Designing a minibinder against a glutathione peroxidase

How can a small helical protein grip a surface made largely of loops? This site on a glutathione peroxidase from Sporadotrichida mixes nonpolar side chains with polar and positively charged ones, and any polar group that a binder buries needs a partner to replace the water it loses.

Target sequence: MATSFDSLFEIGAVDIDGQVINKLGDLLYGKKCILVTNTASLSPHANMNFRSLQELYEKYESKGLEILAFPCNQFHKQEPLNDNEIKVNAQEKYDVTFPMFSKAKVNGVEESEVFKFLKSKSSWLVEHIHNKDNDQAHFKIKDIPGNFTKFLVDRNGRVTDCLIGEGEDPIKLEQRIRKLLDISGMV

Starting binder, 67 residues: MDIEKLLKEIVKDVETEKELAEAFDNLYKFIYLRAKAKGEEDSEEIIELMKKIHDIFEEFKEERRKQ

The predicted pose of the binder on its target:
Amino acid sequence: MATSFDSLFEIGAVDIDGQVINKLGDLLYGKKCILVTNTASLSPHANMNFRSLQELYEKYESKGLEILAFPCNQFHKQEPLNDNEIKVNAQEKYDVTFPMFSKAKVNGVEESEVFKFLKSKSSWLVEHIHNKDNDQAHFKIKDIPGNFTKFLVDRNGRVTDCLIGEGEDPIKLEQRIRKLLDISGMV
Amino acid sequence: MDIEKLLKEIVKDVETEKELAEAFDNLYKFIYLRAKAKGEEDSEEIIELMKKIHDIFEEFKEERRKQ
Repeated sequence: MATSFDSLFEIGAVDIDGQVINKLGDLLYGKKCILVTNTASLSPHANMNFRSLQELYEKYESKGLEILAFPCNQFHKQEPLNDNEIKVNAQEKYDVTFPMFSKAKVNGVEESEVFKFLKSKSSWLVEHIHNKDNDQAHFKIKDIPGNFTKFLVDRNGRVTDCLIGEGEDPIKLEQRIRKLLDISGMV
Repeated sequence: MDIEKLLKEIVKDVETEKELAEAFDNLYKFIYLRAKAKGEEDSEEIIELMKKIHDIFEEFKEERRKQ
């Protein structure tokens, strides 16, 4: 079913401390680029993903980047921890300072309205970066395919980019992030 | 066989942290799929095994940085 929302800013969420955010626009006011991703603490790719996300955040937060991380246990049960454990793990291992949210489903019944929106607005933006021996580079997202799927959202709350693959380093999005932030220097 | 010893043998030729993560991710998926086939993927035993393997992965990663 298509979402009724036209912008990420219209959608509510619950943060990892259980605090209800009725509209993400209240959190995202003034931001120029929003990276949204689903996470899993026990993924062997978690270290690389969290470290690179935190590095991007430290570099670009003051320039208008926000990062929204949604823990999810739907991919091989790699997020079995509760919200407090997830929060503590991210803070202690990776010094995470970007917003994290209450553990959510990203596919199927009771899926997050955020991920329902992201999927519905990005079915034509799929890129399969590491498939050089396979011609699956262009396919529609019907479901989130795995841990650490990354979406870029612009200042109007519209999806602009997607990076699929839990082994795909978020740093690969840096040039696209810089473009959304209106920062020159593709050197 | 001791699971840590088995894991060390599986990854002995792995050179990069990325390759190490891929090897452990394949192991997690294998364990998950095997447990799912038996309807046991949500059992406390499987969850604790997954946590233990993650701790071993972090230990191997740290050992390689020191050497």

Every structure and outcome described here is computed, and none is measured. Each variant is compared with the incumbent, the best design up to that point.

1. What does Glu58→Leu do in the binder's third helix? The modelled interface improves, and this variant becomes the incumbent. The starting design has no reliable placement on the target, whereas this one settles with Leu58 just grazing target Lys93. So light a contact explains little, though shedding a charge that is costly to bury may help.

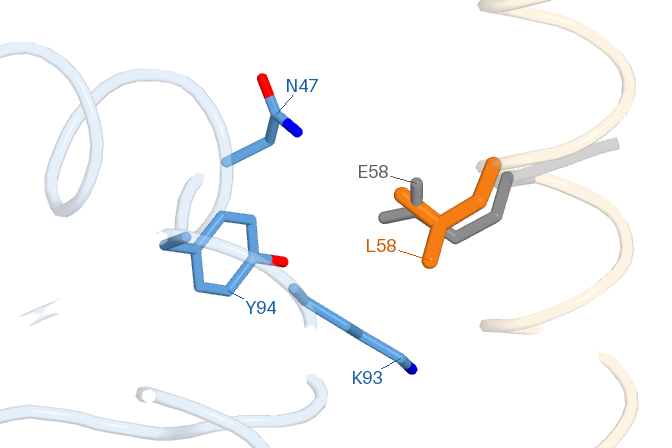
Glu58→Leu, with the old side chain in gray, the new one in orange, and target Asn47, Lys93 and Tyr94 in blue. Dashes in these pictures mark polar contacts in a single prediction; the text follows the consensus of the predictions, so the two can differ.

2. How does Glu41→Val fare in a binder loop? It scores far below the incumbent. Glu41 rests against target Lys77, and with valine the binder cannot be placed with confidence. The acid may complement the lysine's charge, or a branched side chain may suit the loop poorly.

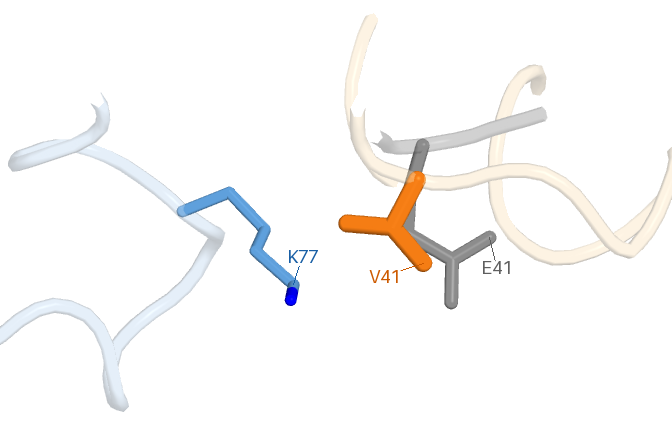
Glu41→Val, laid onto the incumbent's pose beside target Lys77.

3. What follows from Ala21→Tyr in the second helix? The calculation strongly disfavors it. Alanine's methyl group sits against target Pro44, while the tyrosine variant finds no dependable pose. There is probably too little room for a ring.

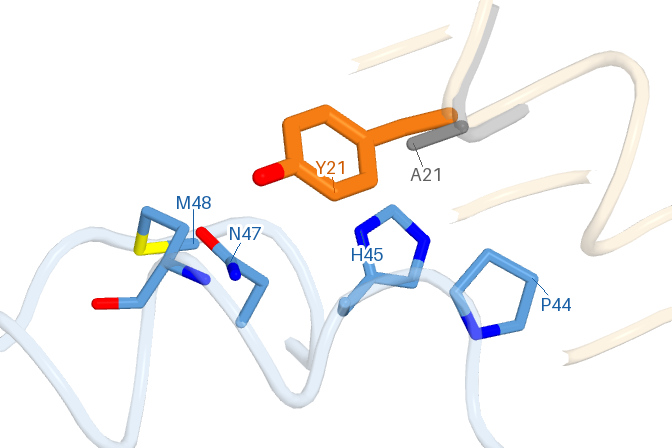
Ala21→Tyr, overlaid on the incumbent's pose near target Pro44, His45, Asn47 and Met48.

4. And Leu58→Met, back in the third helix? It is predicted to strengthen binding and is carried forward. Where leucine grazes target Lys93, methionine lightly touches target Asn47 and Tyr94, and binder His54 gains a hydrogen bond to Lys93. The flexible, unbranched chain may let its neighbors settle more comfortably.

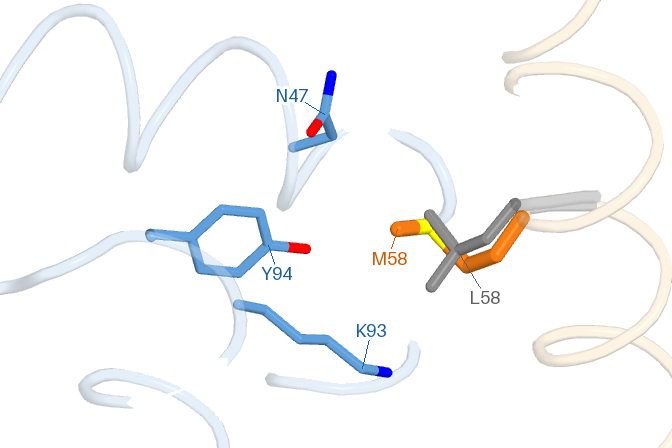
Leu58→Met among target Asn47, Lys93 and Tyr94.

5. What happens with Glu41→Asn in the loop? The modelled interface deteriorates sharply. Glu41 now only brushes target Lys77, yet asparagine leaves the binder without a trustworthy placement. Since polar and nonpolar replacements both fail, the negative charge may be what counts.

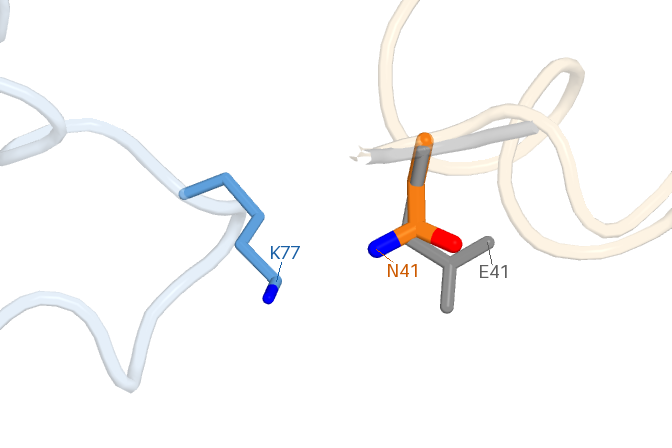
Glu41→Asn, superimposed on the incumbent's pose next to target Lys77.

6. How is Tyr28→Phe received in the second helix? It scores below the incumbent. Tyrosine lies against target Leu42, Pro44 and Gln78, but phenylalanine keeps only Pro44. The hydroxyl may help hold the ring where it spans two target loops.

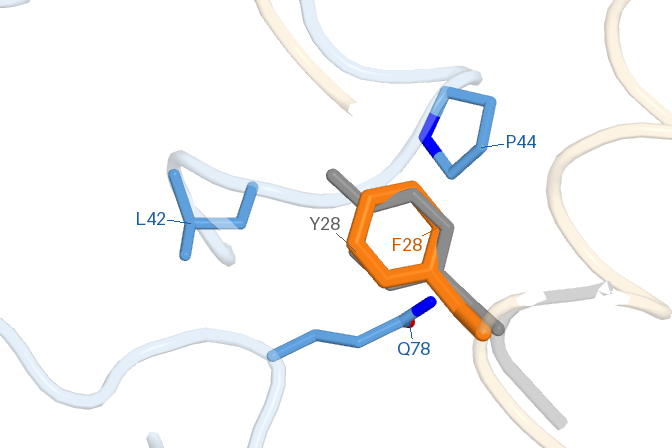
Tyr28→Phe with target Leu42, Pro44 and Gln78.

7. What comes of reversing a loop charge with Asp42→Lys? It is predicted to weaken binding greatly. Asp42 forms a salt bridge with target Lys77, and the lysine variant yields no convincing complex. Attraction has probably turned into repulsion.

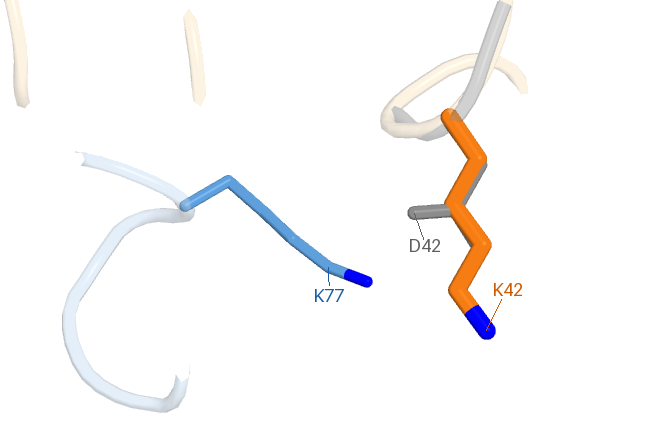
Asp42→Lys, laid onto the incumbent's pose by target Lys77.

8. Where does Ala21→Glu leave the design? It falls far below the incumbent. Alanine's fit against target Pro44 gives way to an uncertain placement of the whole binder. Glutamate is both larger and charged, a likely mismatch for close quarters with a proline ring.

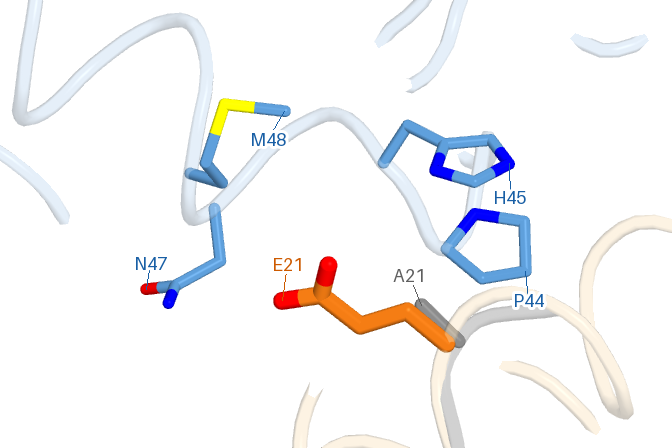
Ala21→Glu, overlaid on the incumbent's pose with target Pro44, His45, Asn47 and Met48.

9. What about Phe24→Lys in the second helix? It is heavily disfavored by the calculation. The phenyl ring lies on target Pro44, and with lysine no reliable pose emerges. Aromatic faces pair well with proline, and a flexible, charged chain is probably a poor stand-in.

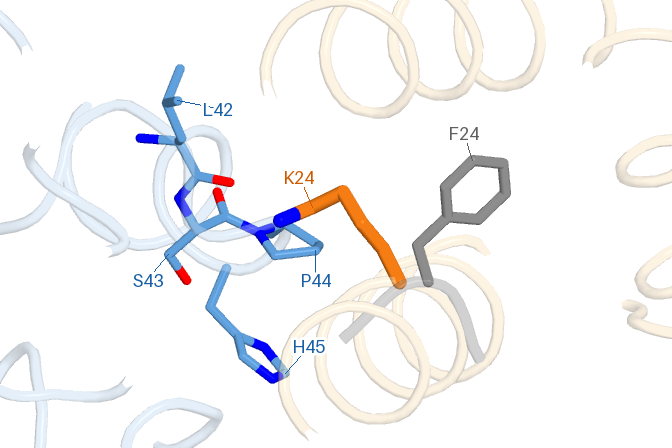
Phe24→Lys, superimposed on the incumbent's pose along target Leu42, Ser43, Pro44 and His45.

10. How does Ala21→Val compare? The modelled interface deteriorates greatly. Valine keeps target Pro44 and adds target His45, but binder Glu17 loses its hydrogen bond to target Asn47, while binder Asp25 loses both its contact with His45 and its hydrogen bond to target Gln78. All three replacements for Ala21 are larger, which suggests that bulk here keeps the helix from seating.

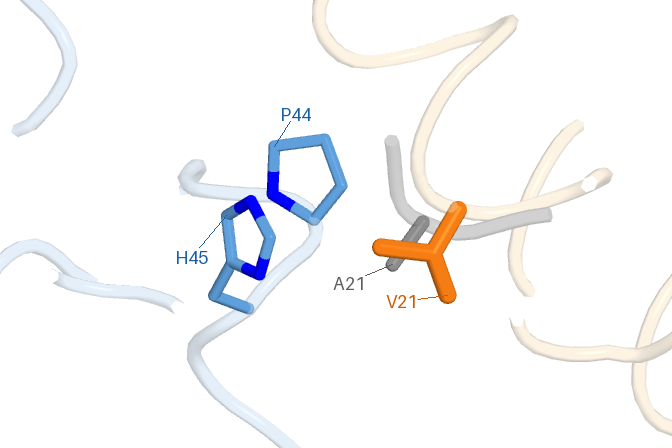
Ala21→Val beside target Pro44 and His45.

11. What is the effect of Glu22→Tyr in the second helix? It scores about level with the incumbent, which stays. Glutamate barely reaches target His45, whereas tyrosine leans against it. Extra contact at this apparently peripheral position brings no clear predicted gain.

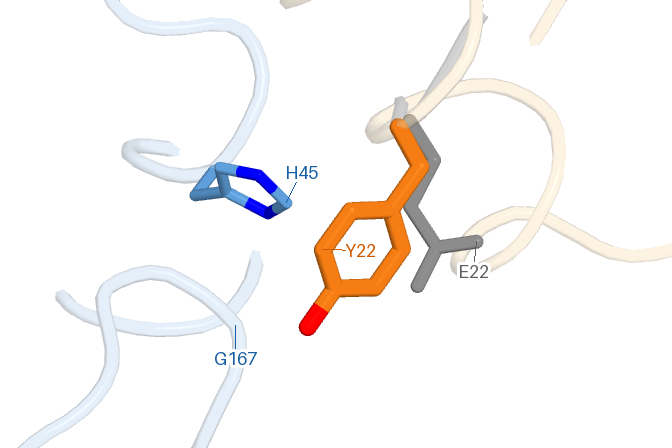
Glu22→Tyr near target His45 and Gly167.

12. What does Phe24→Tyr do? The modelled interface improves greatly, making this the new incumbent. The ring keeps target Pro44 and now also meets target Leu42, and the tyrosine hydrogen-bonds to that leucine's backbone. The pose shifts: binder Tyr28 gains contact with target Lys77 and a hydrogen bond to its backbone, and binder His54 bonds to the backbone of target Ser43. Binder Glu17 gives up its bond to target Asn47, while binder Asp25 leaves target His45 and escapes the like charge of target Glu166. One added hydroxyl thus seems to reseat the binder against the loops' main chain.

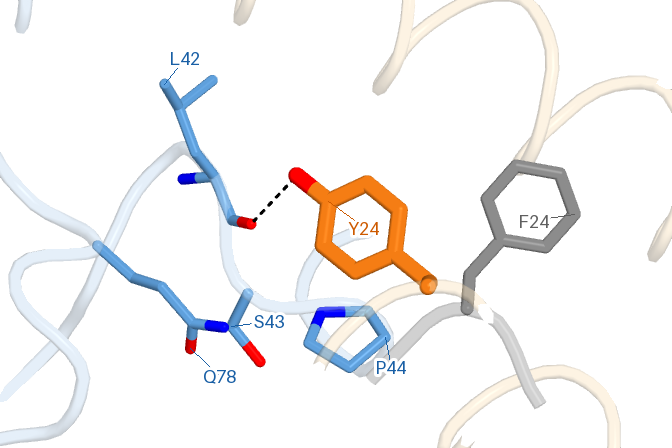
Phe24→Tyr with target Leu42, Ser43, Pro44 and Gln78.

13. How does Tyr28→Phe fare in this shifted pose? The calculation disfavors it. Phenylalanine retains the contacts with target Leu42, Lys77 and Gln78 but cannot hydrogen-bond to the Lys77 backbone. Elsewhere, target Pro44 gains binder Phe57 as a partner and loses binder Asp25. The hydroxyl appears useful in both poses, although its backbone bond is seen only in this one.

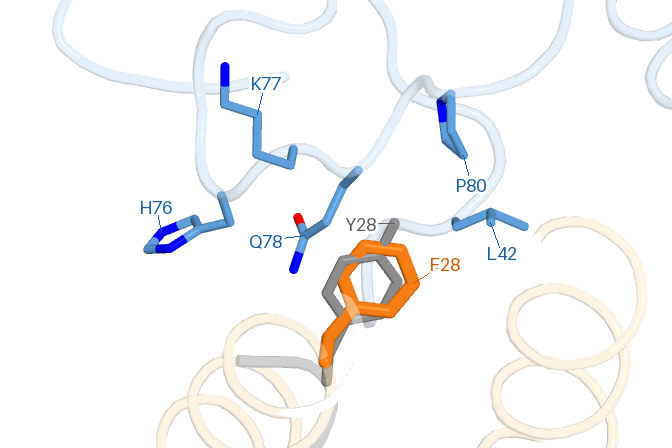
Tyr28→Phe among target Leu42, His76, Lys77, Gln78 and Pro80.

14. What results from Asp25→His in the second helix? Binding is predicted to weaken sharply. Aspartate touches target Pro44 and hydrogen-bonds to target Gln78, whereas the histidine variant cannot be positioned reliably. The bulkier ring probably cannot reproduce the short carboxylate's geometry.

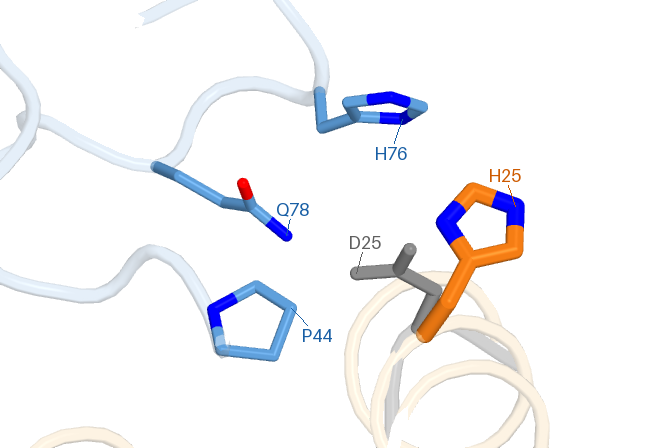
Asp25→His, laid onto the incumbent's pose near target Pro44, His76 and Gln78.

15. And His54→Tyr in the third helix? It scores far below the incumbent. Both rings contact target Leu42, but histidine's hydrogen bonds to the backbone of target Ser41 and Ser43 are exchanged for a bond to target Tyr94. Binder Met58 also loses contact with target Asn47. Tyrosine may simply be too long to engage the loop as histidine does.

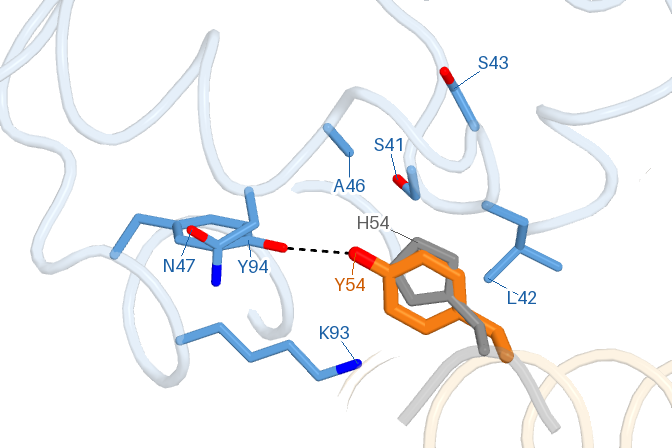
His54→Tyr with nearby target residues including Ser41, Leu42, Ser43, Asn47 and Tyr94.

16. What happens with Tyr28→Lys? It is strongly disfavored by the calculation. Tyrosine spans target Leu42, Lys77 and Gln78 and bonds to the Lys77 backbone, while lysine leaves the binder's position unresolved. Losing the ring and bringing a positive charge near Lys77 may both contribute.

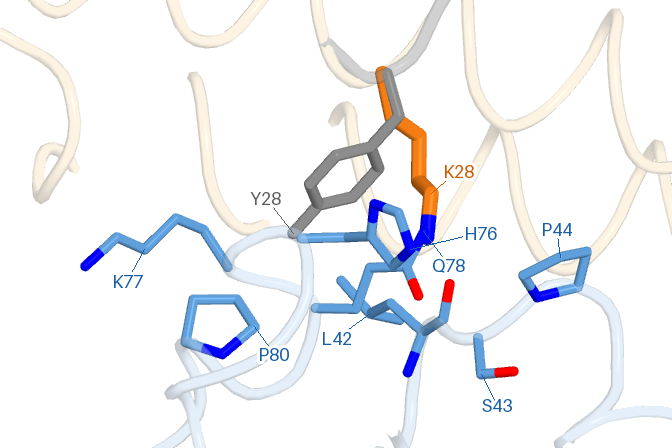
Tyr28→Lys, overlaid on the incumbent's pose amid target residues including Leu42, Pro44, Lys77 and Gln78.

The best design overall is variant 12, which carries Phe24→Tyr + Glu58→Met relative to the start. It scores far above the starting design, and its interface is predicted with confidence.

Final sequence: MDIEKLLKEIVKDVETEKELAEAYDNLYKFIYLRAKAKGEEDSEEIIELMKKIHDIFMEFKEERRKQ

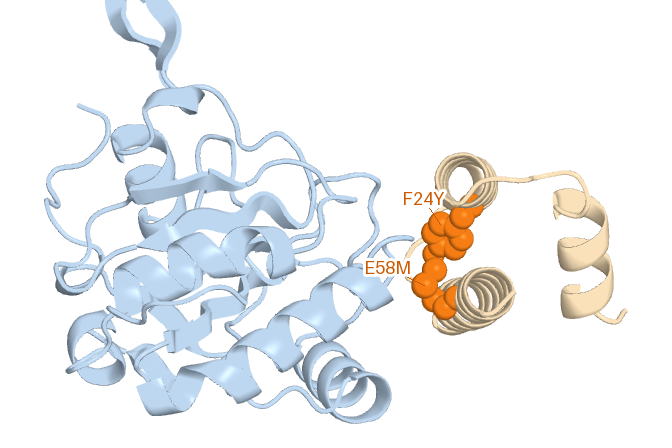
The final complex, with the target in pale blue, the binder in pale orange, and the substituted Tyr24 and Met58 side chains as orange spheres.

What, then, does this target want from a binder? The predictions favor two helices that cover target Leu42 and Pro44 while hydrogen-bonding to exposed loop backbone. On the binder's second helix, that means a small alanine at 21, tyrosines at 24 and 28 to reach the backbone of target Leu42 and Lys77, and a short aspartate at 25 for target Gln78. On the third, it means histidine at 54 for the backbone of target Ser41 and Ser43, and a flexible, nonpolar methionine at 58 against target Pro44 and Asn47. Binder Asp55 adds a salt bridge to target Lys93, and binder Lys61 bonds to the Pro44 backbone, though no variant tests either.

The predictions also favor keeping acids at binder positions 41 and 42, which lie near target Lys77 in the earlier pose. They argue against extra bulk at 21, lysine at 24, 28 or 42, removal of either key tyrosine's hydroxyl, and larger rings in place of Asp25 or His54.